# Reading an Antibody Interface with a START-like Domain

The target is a START-like domain-containing protein, and the sequence shown may be one domain of it. The site lies mostly on its strands, where lysines and other charged residues sit alongside hydrophobic ones. The binder is an antibody Fv with a heavy and a light chain.

Target sequence: MSEKVQFTLEYEVKSSPRILYSFISEPNGLAQWFADEVHYRDQVYSFKWDDGEEKKAKKVLAKENKQIRFAWLDGDEGYYFDMEISKDELTNDVALIITDFSRQENLKDRQLIWDNQIDTLLSVVGA

Starting design: VH: QITLKESGPTLVKPTQTLTLTCTFSGFSLNKADIGVSWIRQPPGKALEWLASILYNDFKFYNPSLKSRLTVTKDTSKNQVVLTMTNMDPVDTATYYCARGYNVILDYWGQGTLVTVSS VL: DIQMTQSPSSLSTSVGDRVTITCRASQDIYDDVAWYQQKPGKAPKLLIYDATKLQSGVASRFSGSGSGTDFTFTISSLQPEDVATYFCQQDKNNPLTFGQGTKLEIK

Every structure and binding outcome here comes from computation rather than experiment. Residues are numbered sequentially along each chain, not by an antibody scheme. Each variant is made from, and compared with, the best design so far.

## 1. Heavy V103Y

What happens to predicted binding if we go with heavy V103Y?

Result: It improves, and the substitution is carried forward. In CDR-H3, heavy Val103 rests against target Leu61. Tyrosine keeps that contact, reaches target Val60 and hydrogen-bonds to its backbone. A larger side chain with a polar tip seems to suit this stretch, which offers both hydrophobic surface and accessible backbone.

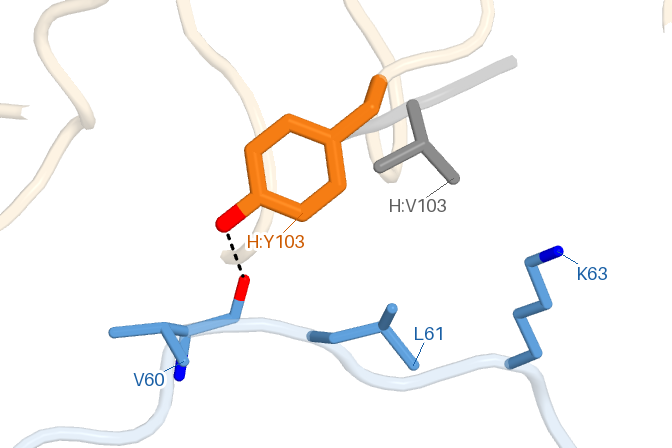
Heavy V103Y, with the old side chain in gray, the new one in orange, and target Val60, Leu61 and Lys63 in blue. Dashes in these pictures mark polar contacts in a single prediction; the text counts only contacts that most of the models share.

## 2. Heavy Y55N

Is the heavy Y55N variant predicted to strengthen or weaken binding?

Result: It is predicted to weaken it, so tyrosine stays. Heavy Tyr55, in CDR-H2, lies against target Gln43, which asparagine only grazes. The shorter side chain probably cannot replace the ring's broad contact surface.

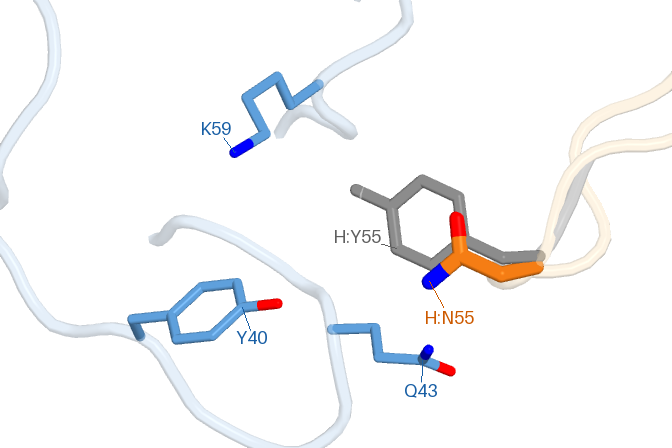
Heavy Y55N with target Tyr40, Gln43 and Lys59.

## 3. Light K92R

Does light K92R reduce the binder's modelled affinity?

Result: No, modelled affinity seems steady, and lysine stays. At this CDR-L3 position, both residues form a salt bridge with target Glu84 and a backbone hydrogen bond to target Arg69. The new arginine also brings its positive charge close to that of Arg69.

Elsewhere, heavy Phe58 gains contact with target Leu73, while light Tyr30 loses contact with target Glu84 and light Asp32 loses its salt bridge with target Lys66. These shifts may roughly cancel.

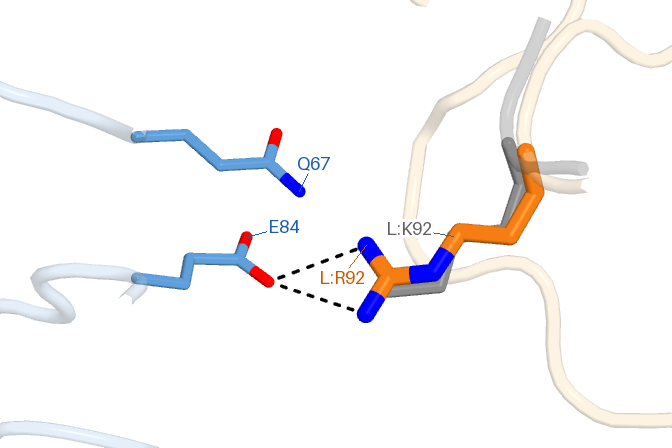
Light K92R with target Gln67 and Glu84.

## 4. Heavy F58V and light D31G

Does combining heavy F58V with light D31G enhance predicted binding?

Result: No, it greatly reduces predicted binding, and neither is kept. In CDR-H2, heavy Phe58 covers target Lys58, Val60 and Ala71, but valine falls short of Ala71. In CDR-L1, glycine removes the salt bridge between light Asp31 and target Lys66. Either loss could matter, and this variant cannot separate them.

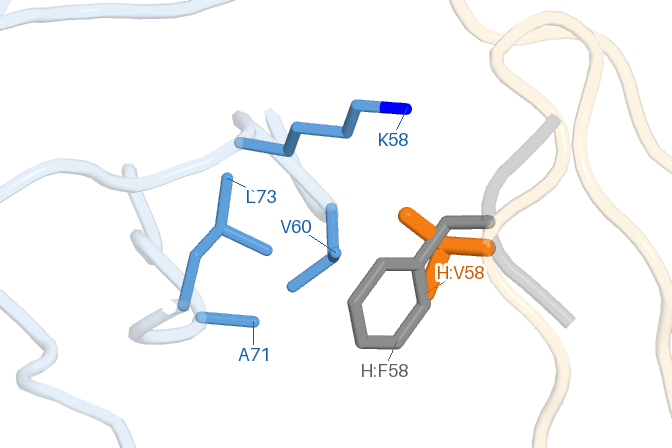
Heavy F58V with target Lys58, Val60, Ala71 and Leu73.

## 5. Light D32G

What happens to computed binding with light D32G?

Result: It is roughly unchanged, and aspartate stays. Light Asp32, in CDR-L1, forms salt bridges with target Lys63 and Lys66, whereas glycine makes no lasting contact. Those bridges apparently add little, perhaps because other light-chain aspartates also pair with these lysines.

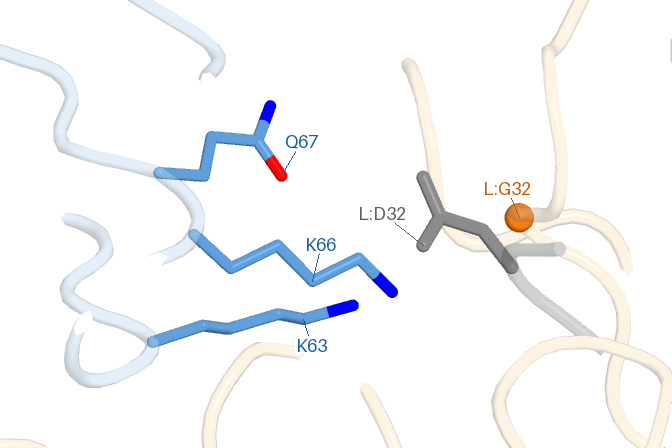
Light D32G with target Lys63, Lys66 and Gln67.

## 6. Heavy N102R

Is heavy N102R predicted to strengthen or weaken binding?

Result: It is predicted to weaken it sharply and is set aside. Heavy Asn102, in CDR-H3, nestles against target Leu61, Ala62 and Lys63 and hydrogen-bonds to the backbone of Ala62. Arginine loses both that bond and the Leu61 contact. Its long side chain probably cannot place a polar group where the compact amide does.

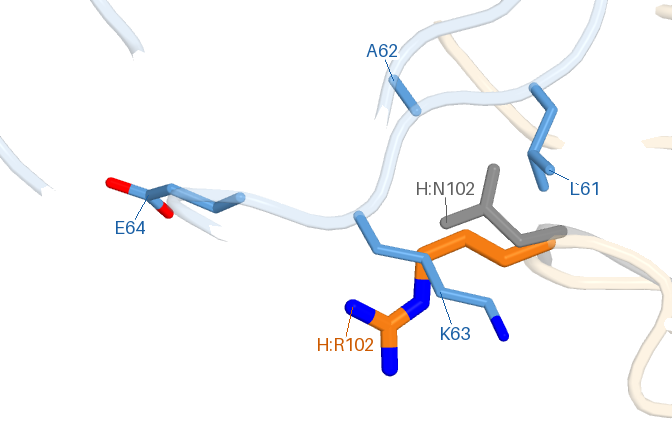
Heavy N102R with target Leu61, Ala62, Lys63 and Glu64.

## 7. Heavy N102L

Does heavy N102L reduce predicted affinity?

Result: Yes, predicted affinity seems to fall steeply, so asparagine stays. The variant cannot be placed reliably on the target, leaving no new contacts to interpret. Leucine is close to asparagine in size, but its side chain cannot hydrogen-bond to the backbone of target Ala62, which may explain the drop.

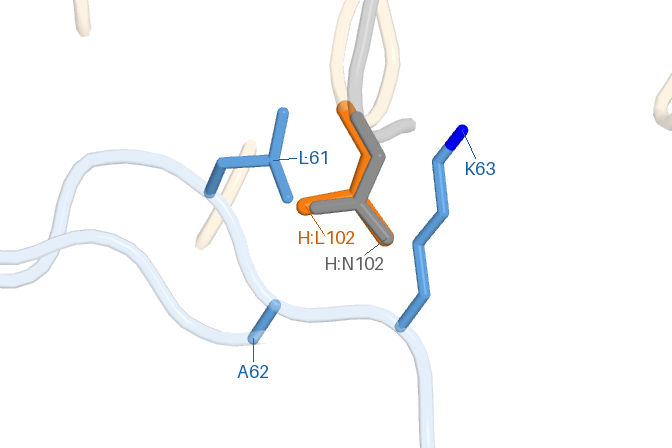
Heavy N102L with target Leu61, Ala62 and Lys63.

## 8. Heavy F58D and heavy N102F

Does the variant with heavy F58D and N102F enhance modelled binding?

Result: No, modelled binding is far weaker, and both are discarded. The arrangement of this complex is uncertain, so we can only reason from chemistry. Aspartate puts a charge where heavy Phe58 meets target Val60 and Ala71, while phenylalanine removes the amide that bonds to target Ala62. Neither substitution can be singled out.

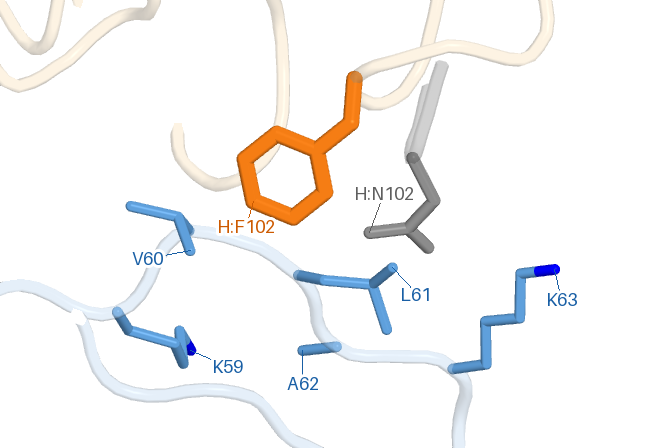
Heavy N102F, with the variant laid onto the earlier design's pose, beside target Lys59, Val60, Leu61, Ala62 and Lys63.

## 9. Light Y30R

What happens to predicted binding if we choose light Y30R?

Result: It improves, and this becomes the best design so far. Light Tyr30, in CDR-L1, simply leans on target Glu84. Arginine forms a salt bridge with it and a hydrogen bond to target Gln67. These gains seem to outweigh the nearby positive charges of target Lys63 and Lys66, as well as the loss of packing between heavy Tyr103 and target Val60.

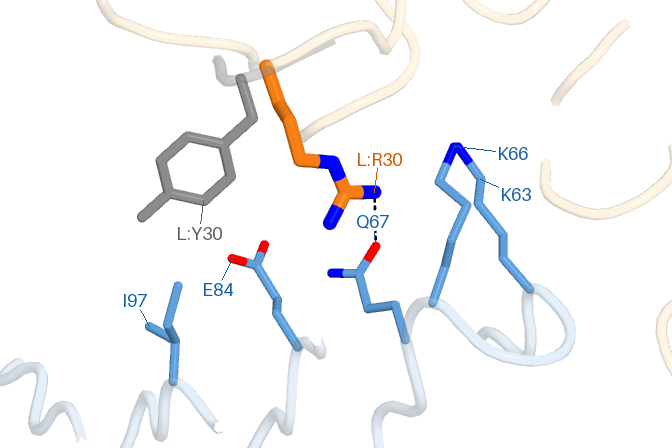
Light Y30R with target Lys63, Lys66, Gln67, Glu84 and Ile97.

## 10. Heavy F58L

Is heavy F58L expected to strengthen or weaken binding?

Result: It is expected to weaken it, so phenylalanine stays. Leucine touches the same target residues, Lys58, Val60 and Ala71, so its contacts alone do not explain the result.

Elsewhere, hydrogen bonds disappear between heavy Tyr103 and target Val60 and between light Arg30 and target Gln67, although Arg30 also moves clear of target Lys63. The flat aromatic ring may seat the whole binder better than a branched side chain does.

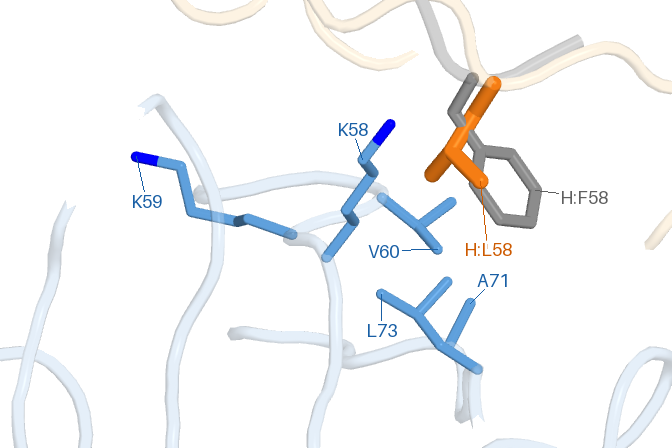
Heavy F58L with target Lys58, Lys59, Val60, Ala71 and Leu73.

## 11. Heavy L54Y and light D32E

Does pairing heavy L54Y with light D32E reduce computed affinity?

Result: Yes, computed affinity seems to decrease greatly, and neither is kept. Beforehand, heavy Leu54 in CDR-H2 sits against target Val60, and light Asp32 pairs with target Lys63. Both replacements are larger and might crowd the interface, but the variant yields no dependable pose in which to check this.

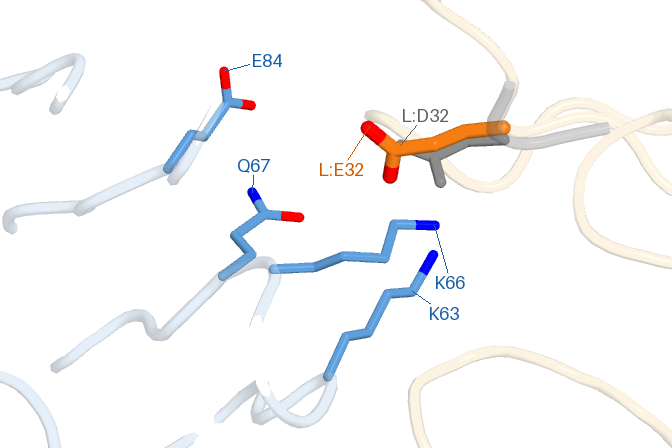
Light D32E, with the variant laid onto the earlier design's pose, beside target Lys63, Lys66, Gln67 and Glu84.

## 12. Light D32E

Does light D32E alone enhance predicted binding?

Result: No, it reduces predicted binding, so aspartate stays. Glutamate keeps the salt bridge with target Lys63 but brings its negative charge near target Glu84. Light Arg30 also shifts away from Lys63 and loses its hydrogen bond to target Gln67.

Since glycine is tolerated in variant 5, the trouble probably lies in the longer acid's reach. The larger drop in variant 11 suggests that heavy L54Y adds a penalty there.

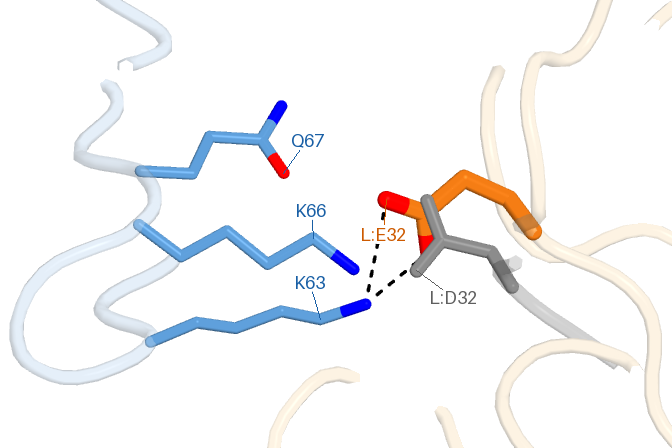
Light D32E with target Lys63, Lys66 and Gln67.

## 13. Heavy N102K

What happens to modelled binding with heavy N102K?

Result: It gets much weaker, and asparagine stays. Lysine gives up the backbone hydrogen bond to target Ala62 and the packing against Ala62 and Lys63, forming a salt bridge with target Glu64 instead. Heavy Tyr103 regains packing against target Val60 and bonds to the backbone of target Leu61. Apparently these gains cannot replace asparagine's close fit.

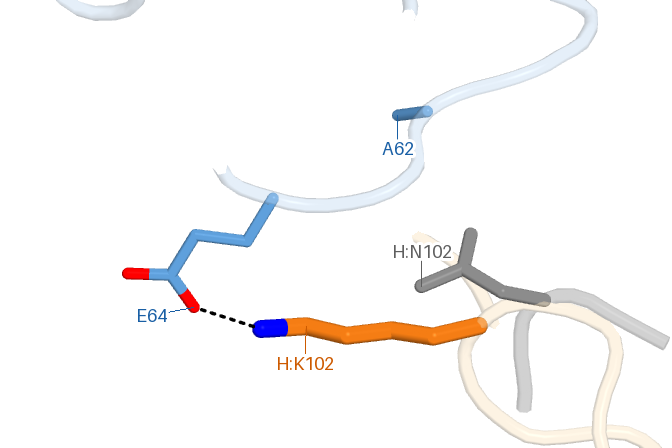
Heavy N102K, with the old binder laid onto the new pose, beside target Ala62 and Glu64.

## 14. Light K92R and light N94P

Is the variant with light K92R and N94P predicted to strengthen or weaken binding?

Result: It is predicted to strengthen it, and both are carried forward. Light Arg92 keeps the salt bridge with target Glu84 and makes a backbone hydrogen bond to target Arg69, which light Lys92 lacks at this stage. Light Asn94 has no consistent target contact, and proline only brushes Arg69. Meanwhile, heavy Asn102 loses packing against target Ala62, and light Arg30 moves away from target Lys63 and loses its bond to target Gln67.

Proline restricts the backbone and may steady CDR-L3. However, K92R is tested alone only in an earlier design, and N94P never is, so the credit belongs to the pair.

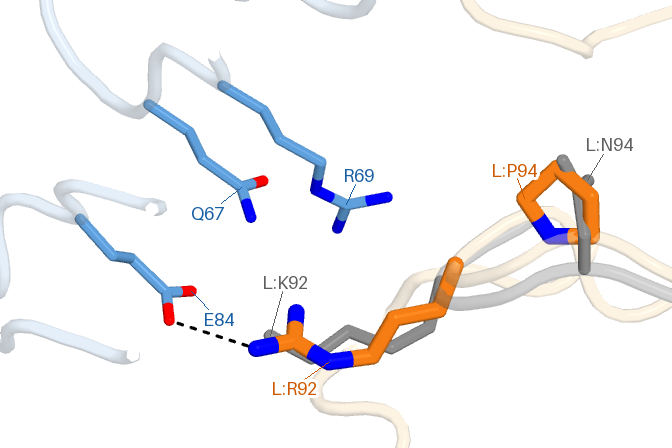
Light K92R and N94P with target Gln67, Arg69 and Glu84.

## 15. Heavy N56V

Does heavy N56V reduce the binder's predicted affinity?

Result: Yes, predicted affinity seems to drop sharply, so asparagine stays. In CDR-H2, both residues touch target Gln43 and Lys58 and bond to Lys58 through their own backbone. Only asparagine can also hydrogen-bond through its side chain to the backbone of target Lys59.

With valine, heavy Asp33 loses its salt bridge with Lys59 and heavy Phe58 loses contact with target Lys58, though heavy Tyr55 gains a hydrogen bond to Gln43. The amide may help hold its neighbors in position.

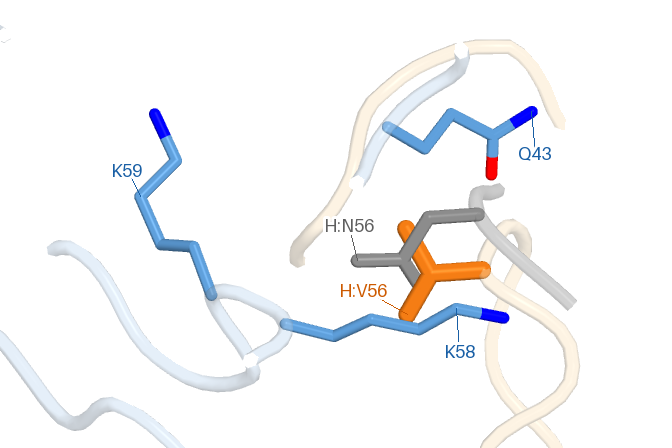
Heavy N56V with target Gln43, Lys58 and Lys59.

## What this target wants from a binder

The best design overall is variant 14, which carries heavy V103Y and light Y30R, K92R and N94P. It is predicted to bind far better than the starting design, with a confidently modelled interface.

Final design: VH: QITLKESGPTLVKPTQTLTLTCTFSGFSLNKADIGVSWIRQPPGKALEWLASILYNDFKFYNPSLKSRLTVTKDTSKNQVVLTMTNMDPVDTATYYCARGYNYILDYWGQGTLVTVSS VL: DIQMTQSPSSLSTSVGDRVTITCRASQDIRDDVAWYQQKPGKAPKLLIYDATKLQSGVASRFSGSGSGTDFTFTISSLQPEDVATYFCQQDRNPPLTFGQGTKLEIK

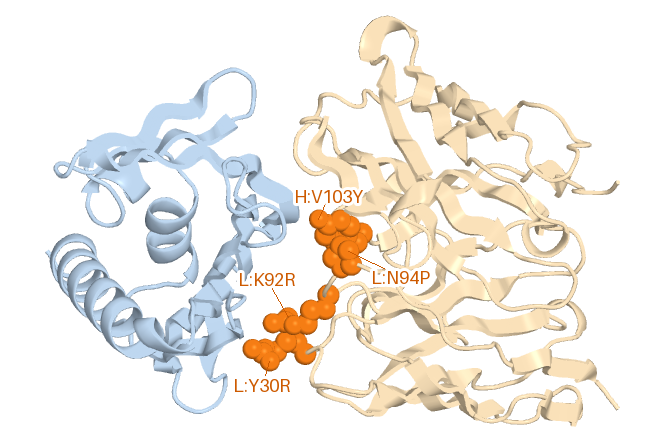
The whole final complex, with the target in pale blue, the binder in pale orange and side chains that differ from the start as orange spheres.

On the heavy chain, the predictions favor side chains that hydrogen-bond to the target's backbone: Asn56 to target Lys59, Tyr103 to target Val60 and Asn102 to target Ala62. They also favor aromatic packing, with heavy Phe58 over target Lys58, Val60 and Ala71, and heavy Tyr55 against target Gln43. Heavy Leu54 adds hydrophobic contact with target Val60.

On the light chain, they favor positive charge around target Glu84, supplied by Arg30 and by Arg92 in combination with Pro94. Light Asp31, Asp32 and Asp91 meet target Lys66 or Lys63, although the Asp32 side chain appears dispensable.

The predictions argue against long basic or hydrophobic residues at heavy 102, valine at heavy 56, smaller nonaromatic residues at heavy 55 and 58, and a longer acid at light 32. Extra bulk at heavy 54 is probably also best avoided.